# Antibody Fv variants against a MerR family regulator

The target is a MerR family transcriptional regulator from Selenomonadaceae, or possibly one domain of it: MHEELLDAGCSPACQAEYDALPDDAARLCYLKRHRRRLVDELHRQQEKLSCLDYMIFELEQRGKGRDIV

The starting Fv, with its heavy chain (HC) and light chain (LC) each numbered sequentially: VH: EVQLVQSGAEVKKPGESLKISCKGSGYFFTPFYIGWVRQMPGKGLEWMGYIYPGDSETRYSEKFKVQVTISADKSISTAYLQWSSLKASDTAMYYCARAWKYNNEPEPFQVWGQGTLVTVSS VL: DIVMTQTPLSLSVTPGQPASISCRSSQSVEDSYGTDLLHWYLQKPGQSPQLLIYEADFRDSGVPDRFSGSGSGTDFTLKISRVEAEDVGVYYCMQTFEGRITFGQGTKVEIK

Every gain, loss or lack of change described here, like every structure, is computed rather than measured.

## The LC framework, CDR-L2 and CDR-H3

What follows from serine in place of LC Tyr54 together with glutamate in place of LC Phe58? The variant is predicted to bind more weakly than the starting design, which remains the template, the best design so far. In that template, framework residue LC Tyr54 rests against target Arg36 and Asp40 and hydrogen-bonds to the latter, while LC Phe58 in CDR-L2 covers target Arg33 and Arg36. The variant cannot be placed reliably on the target, so lost aromatic packing is only a plausible cause.

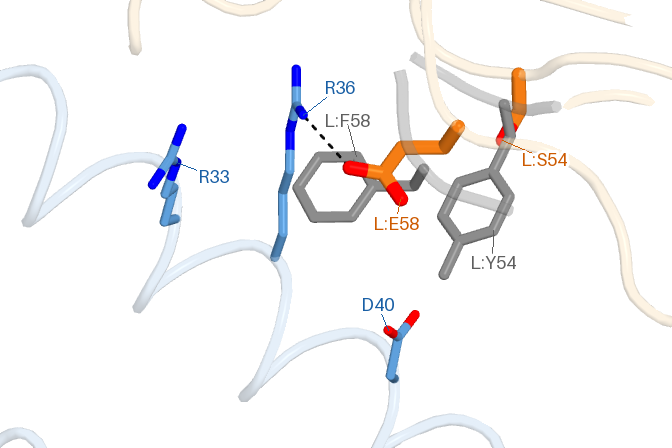
Serine in place of LC Tyr54 and glutamate in place of LC Phe58, with old side chains gray, new ones orange, and target Arg33, Arg36 and Asp40 blue. Only one of the repeated predictions is pictured each time, with dashes for its possible hydrogen bonds; the text follows the consensus of the predictions, so the two can differ.

How does leucine in place of HC Asn103 fare? Predicted binding is about the same, and the template stays. Either side chain at this CDR-H3 position only grazes target Arg35, which probably leaves its polarity unimportant.

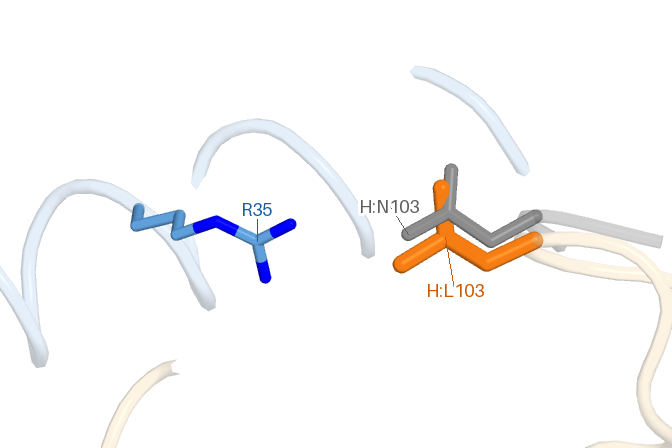
Leucine in place of HC Asn103, beside target Arg35.

What does tyrosine in place of LC Glu55 do? This variant is predicted to bind more weakly and is set aside. The CDR-L2 glutamate forms a salt bridge with target Arg36, which a neutral ring cannot reproduce. That is a likely cause, although the tyrosine's own contacts are uncertain.

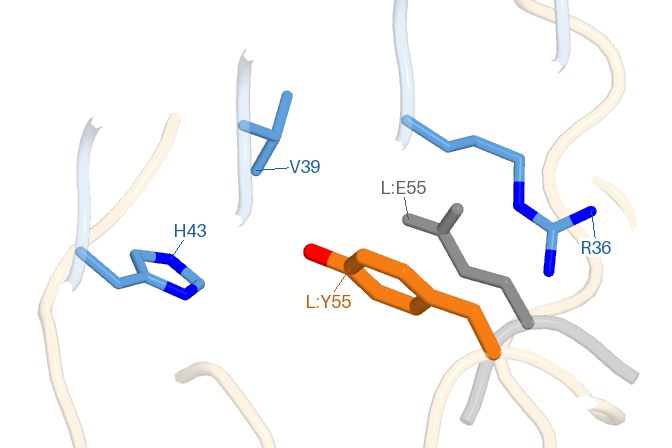
Tyrosine in place of LC Glu55, with target Arg36, Val39 and His43.

## CDR-H1 beside target Ser50

What is the effect of glutamine in place of HC Phe28? Modelled binding hardly changes, so phenylalanine stays. Glutamine gives up the ring's packing on target Asp53, and HC Tyr102 loses touch with target Leu42. Packing and hydrogen bonds to target Ser50 survive, however, and because those bonds use the binder's backbone, they probably need no particular side chain.

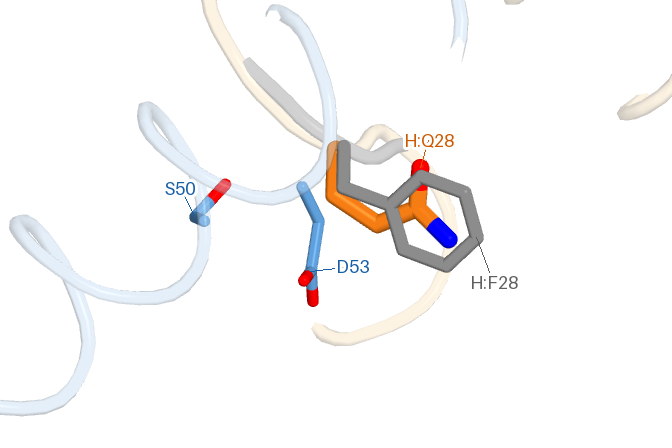
Glutamine in place of HC Phe28, with target Ser50 and Asp53.

And tyrosine in place of HC Pro31? The variant is predicted to bind more tightly and becomes the template. Proline makes no lasting contact, whereas tyrosine lies against target Ser50 and Asp53 and hydrogen-bonds to the aspartate. A longer side chain with a polar tip appears to reach a part of the helix that proline cannot.

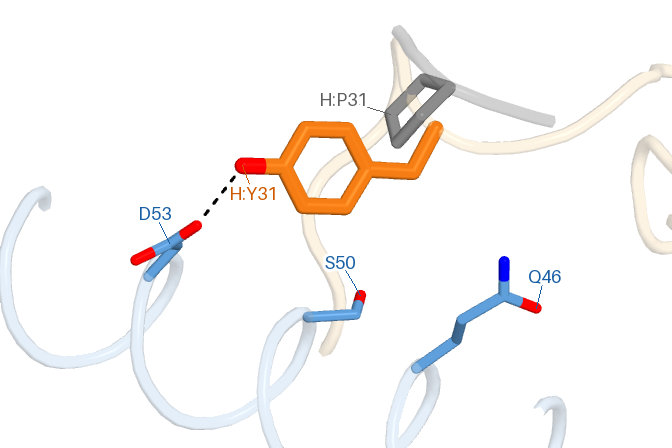
Tyrosine in place of HC Pro31, with target Gln46, Ser50 and Asp53.

## Around target Lys32, Arg35 and Arg36

What comes of isoleucine in place of LC Gly34, paired with tyrosine in place of LC Glu55? The pair is predicted to bind more weakly and is dropped. In CDR-L1, isoleucine packs against target Lys32, which glycine only brushed. The tyrosine still meets target Arg36, but without a salt bridge. Since that replacement was unfavorable alone, the missing charge is the likelier cause.

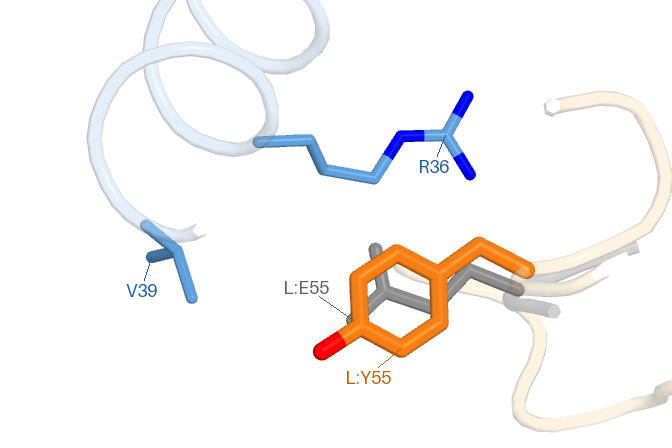
Tyrosine in place of LC Glu55, with target Arg36 and Val39.

How does the design respond to glycine in place of HC Tyr102? Predicted binding stays roughly level, and the template is kept. The CDR-H3 tyrosine hydrogen-bonds to target Arg35 and packs against Val39, Leu42 and His43 of the target, while glycine holds no stable contact. The contacts do not explain why this costs so little.

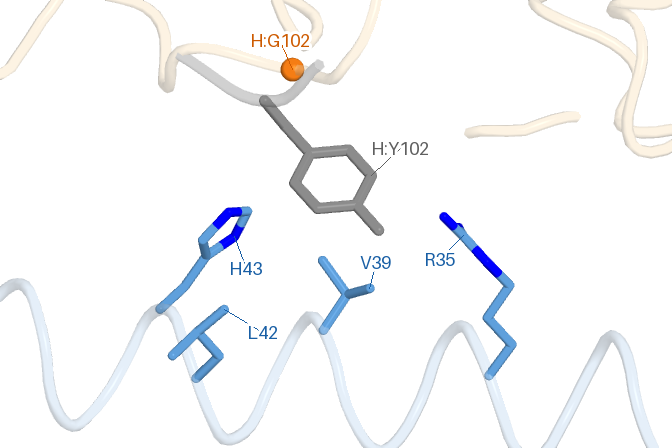
Glycine in place of HC Tyr102, with target Arg35, Val39, Leu42 and His43.

What about phenylalanine in place of LC Tyr33 with tyrosine in place of LC Gly34? No clear change in binding is predicted, and neither is adopted. Phenylalanine preserves the packing on target Arg35, suggesting that this contact needs no hydroxyl. The new tyrosine adds packing and a backbone hydrogen bond to target Lys32, with no evident net benefit.

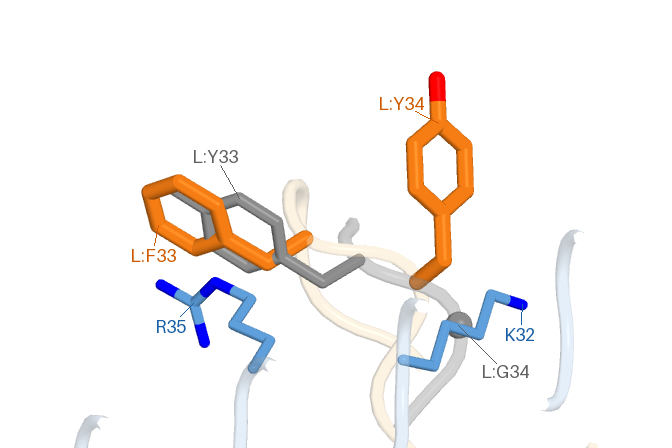
Phenylalanine in place of LC Tyr33 and tyrosine in place of LC Gly34, with target Lys32 and Arg35.

## Target Asp53, Asp40 and Lys32

What happens with tryptophan in place of HC Tyr31? The Fv is predicted to bind more weakly, so tyrosine stays. Tryptophan lies against target Leu49 and Ser50 but loses both the packing and the hydrogen bond to target Asp53. The bulkier ring may fit this spot less well.

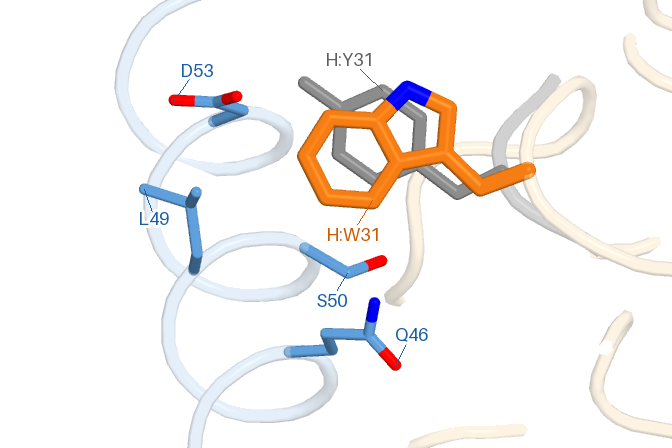
Tryptophan in place of HC Tyr31, with target Gln46, Leu49, Ser50 and Asp53.

How do glutamate in place of HC Gly26 and aspartate in place of LC Tyr54 perform together? The variant is predicted to bind more weakly and is not kept. In CDR-H1, glycine skims target Cys51 and Tyr54, and glutamate skims only the latter. The aspartate gains a salt bridge to target Arg36 but gives up the contacts with target Asp40, whose like charge may repel it. Elsewhere, LC Glu55 gains a salt bridge to target Arg35, while HC Tyr102 loses target Arg35 and Val39, and HC Glu107 loses its bridge to target Arg36. The new charge pairs seem not to make up for the disturbed network.

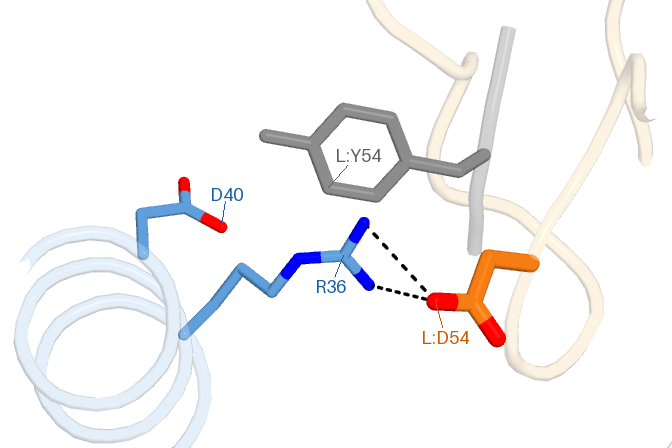
Aspartate in place of LC Tyr54, with target Arg36 and Asp40.

Where does tryptophan in place of LC Gly34 leave the design? Computed binding is essentially unchanged, and glycine stays. Like tyrosine before it, tryptophan turns a glancing contact with target Lys32 into packing and a backbone hydrogen bond. This flexible lysine apparently offers little reward for covering it.

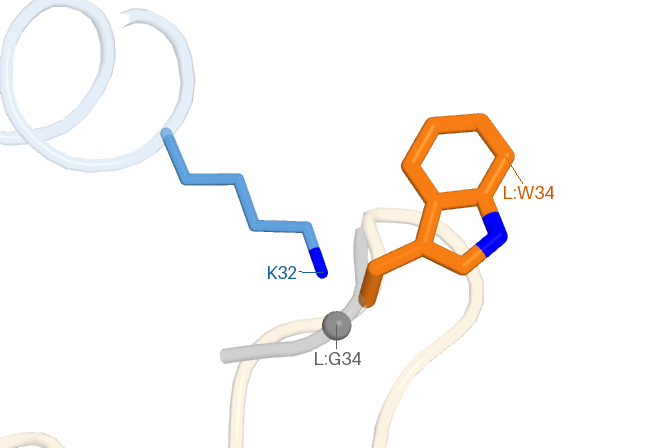
Tryptophan in place of LC Gly34, beside target Lys32.

## CDR-H1 and CDR-H3 along the target helix

What results from leucine in place of HC Tyr31 and histidine in place of HC Trp100? The variant is predicted to bind about as well as the template, which stands. Leucine makes no persistent contact where tyrosine held target Ser50 and Asp53. In CDR-H3, histidine keeps tryptophan's packing on target His43 but not on target Gln46 or Glu47. These losses leave the outcome unexplained, though a smaller ring at HC position 100 might offset a cost at position 31.

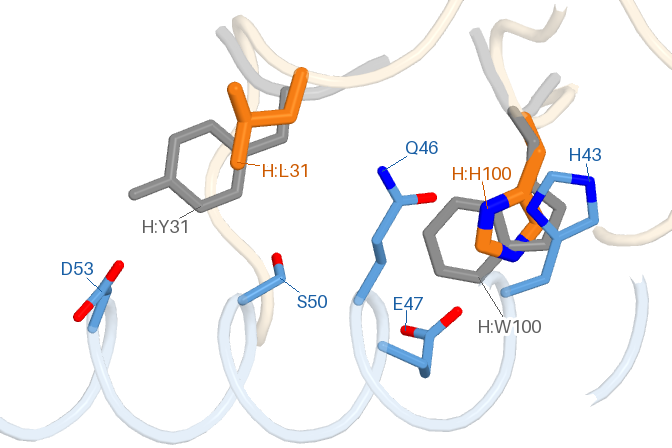
Leucine in place of HC Tyr31 and histidine in place of HC Trp100, with target His43, Gln46, Glu47, Ser50 and Asp53.

What of tyrosine in place of both HC Phe32 and HC Trp100? This variant is predicted to bind more tightly, and both replacements enter the template. HC Tyr32 packs against target Ser50 as phenylalanine did. HC Tyr100 keeps target His43 and trades packing on target Gln46 and Glu47 for a hydrogen bond to that glutamate, while HC Tyr31 stops packing on target Asp53. A hydroxyl may suit the carboxylate better than a broad ring does, but neither replacement is tested alone.

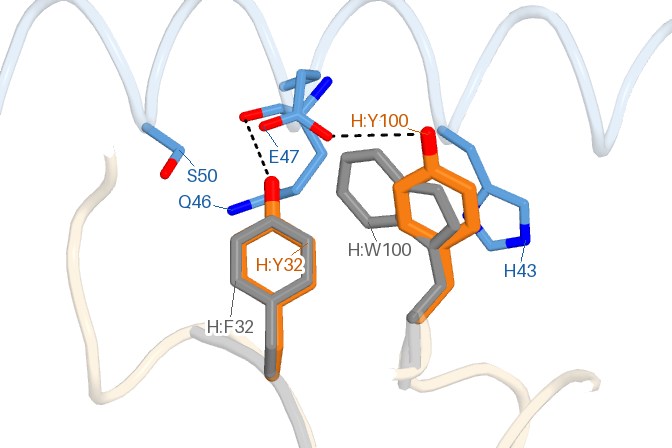
Tyrosine in place of HC Phe32 and HC Trp100, with target His43, Gln46, Glu47 and Ser50.

How does phenylalanine in place of HC Tyr31, with arginine in place of HC Tyr100, compare? It is predicted to bind far more weakly, and both tyrosines stay. Phenylalanine keeps target Ser50 but loses target Leu49 and the hydrogen bond to target Asp53. Arginine touches target His43 yet, despite its charge, does not pair with target Glu47, which bonds to HC Tyr32 instead. Removing both hydroxyls may contribute, as may a poor fit for arginine, since the earlier leucine and histidine pair also lacked them and was tolerated.

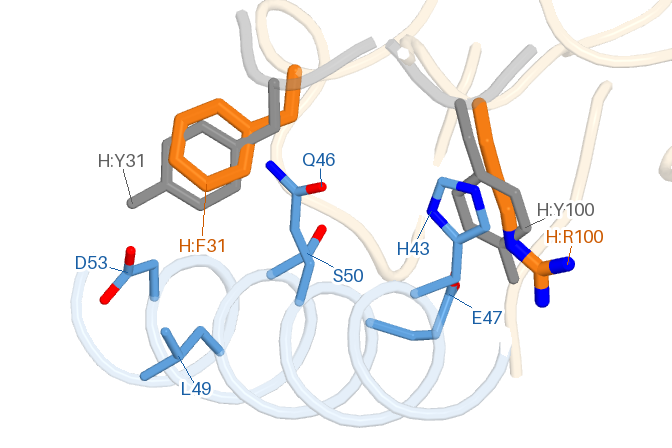
Phenylalanine in place of HC Tyr31 and arginine in place of HC Tyr100, with target His43, Glu47, Leu49, Ser50 and Asp53.

What do arginine in place of HC Phe28 and isoleucine in place of HC Tyr32 bring? The variant is predicted to bind more weakly and is discarded. Arginine keeps the backbone-to-backbone bond with target Ser50, loses its other contacts there, and stretches across target Asp53, Tyr54 and Phe57. Isoleucine loses the ring's contact with target Ser50. HC Val2 and HC Tyr27 gain packing, but HC Tyr31 loses target Ser50 and its bond to target Asp53, and LC Tyr54 no longer packs on target Asp40. A looser hold around the serine is one possible cause.

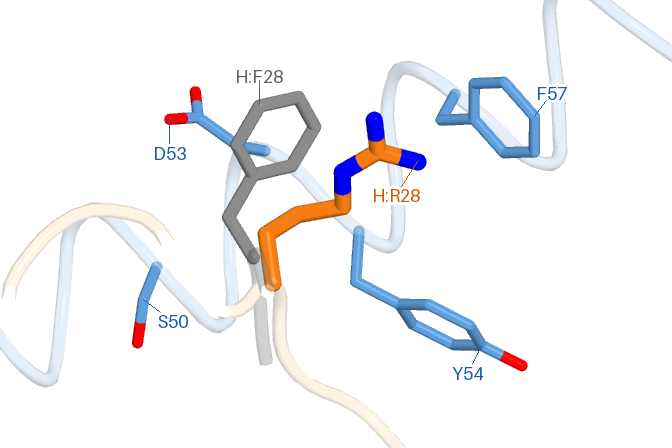
Arginine in place of HC Phe28, with target Ser50, Asp53, Tyr54 and Phe57.

What is the outcome of aspartate in place of HC Asn104? Predicted binding is much the same, so the template is retained. Neither residue engages the target steadily, which probably explains why the added charge matters little. A backbone hydrogen bond between LC Tyr33 and target Lys32 disappears without apparent cost.

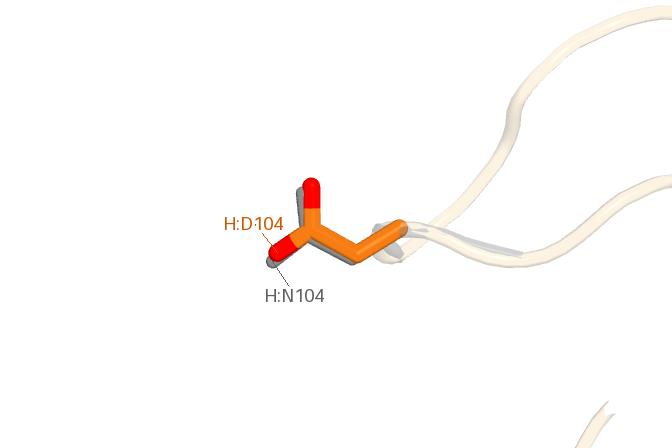
Aspartate in place of HC Asn104, with no target residue near enough to show.

How do leucine in place of HC Gly26 and leucine in place of HC Glu107 turn out? With both, the Fv is predicted to bind more weakly, and neither is kept. HC Leu26 packs against target Tyr54, which glycine scarcely reached. HC Leu107 still touches target His43 but cannot hydrogen-bond to it or form the salt bridge with target Arg36. HC Tyr31 and HC Tyr32 gain contacts, while LC Tyr33 and LC Tyr54 lose some. Removing the glutamate's polar interactions is a plausible cause, though it is not isolated.

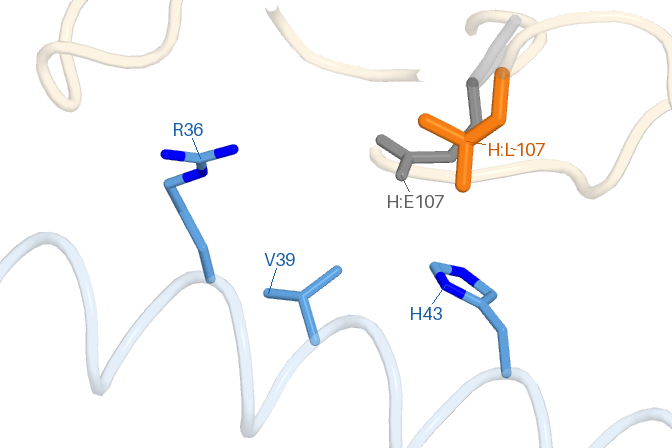
Leucine in place of HC Glu107, with target Arg36, Val39 and His43.

What follows from phenylalanine in place of HC Gly26 and arginine in place of HC Pro108? The variant is predicted to bind more tightly and becomes the template. Phenylalanine settles against target Tyr54, and arginine forms a salt bridge with target Asp40 where proline had no firm contact. HC Tyr31 regains packing on target Asp53, and target Glu47 gains a hydrogen bond from HC Tyr32 and packing from HC Tyr100. HC Glu107 loses its bridge to target Arg36 and its packing on target His43, but still hydrogen-bonds to that histidine. Either replacement, or both, could account for the gain.

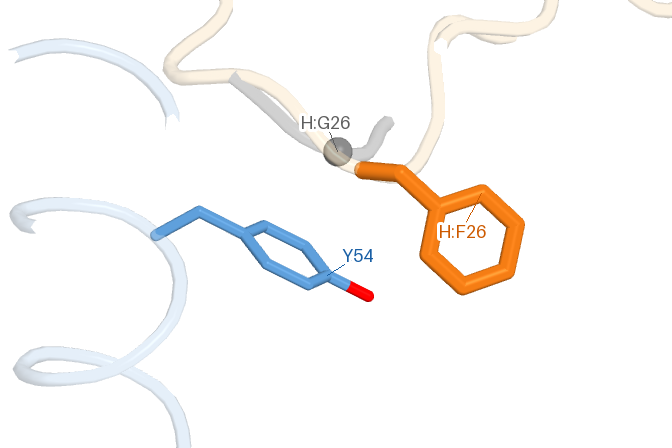
Phenylalanine in place of HC Gly26, beside target Tyr54.

## The whole interface

This last template is the best design overall, carrying HC Phe26, Tyr31, Tyr32, Tyr100 and Arg108 with an unchanged LC. It is predicted to bind far more tightly than the starting Fv, with moderate confidence in the modelled interface.

Its sequence is: VH: EVQLVQSGAEVKKPGESLKISCKGSFYFFTYYYIGWVRQMPGKGLEWMGYIYPGDSETRYSEKFKVQVTISADKSISTAYLQWSSLKASDTAMYYCARAYKYNNEPERFQVWGQGTLVTVSS VL: DIVMTQTPLSLSVTPGQPASISCRSSQSVEDSYGTDLLHWYLQKPGQSPQLLIYEADFRDSGVPDRFSGSGSGTDFTLKISRVEAEDVGVYYCMQTFEGRITFGQGTKVEIK

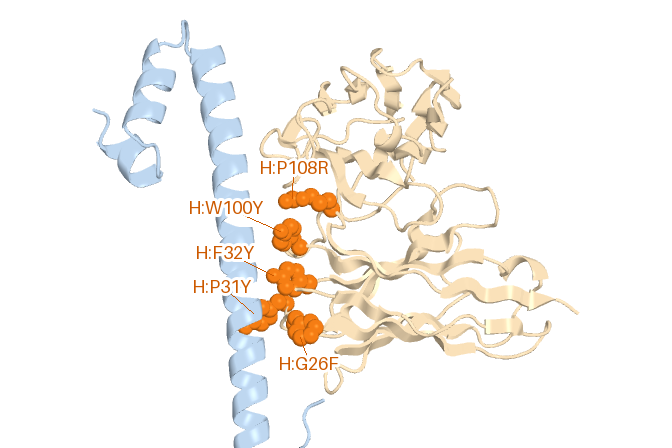
The final complex, with the target pale blue, the binder pale orange and side chains that differ from the start as orange spheres.

Along the target's helical surface from Asp40 to Tyr54, the predictions favor aromatic side chains and polar partners for the acidic residues. HC Tyr31, facing target Asp53, is the only gain traced to a single replacement. HC Tyr32 and Tyr100 near target Glu47 are favored as a pair, as are HC Phe26 against target Tyr54 and HC Arg108 against target Asp40. The backbone of HC residue 28 holds target Ser50, and HC Arg98, never varied, pairs with target Glu47.

Around target Arg33, Arg36 and His43, the predictions favor keeping the acids LC Glu55 and HC Glu107 and the rings LC Tyr54 and Phe58, although only LC Glu55 is tested alone. LC Asp57, also never varied, bridges to both arginines.

They disfavor neutralizing those glutamates, exchanging the LC rings for small or acidic residues, and tryptophan at HC position 31. The paired replacements that include HC Ile32 or HC Arg100 are also best avoided. Aromatic bulk at LC position 34 and the replacements tried at HC positions 102 to 104 leave predicted binding about level, so a contact gained or lost does not by itself settle how a design fares.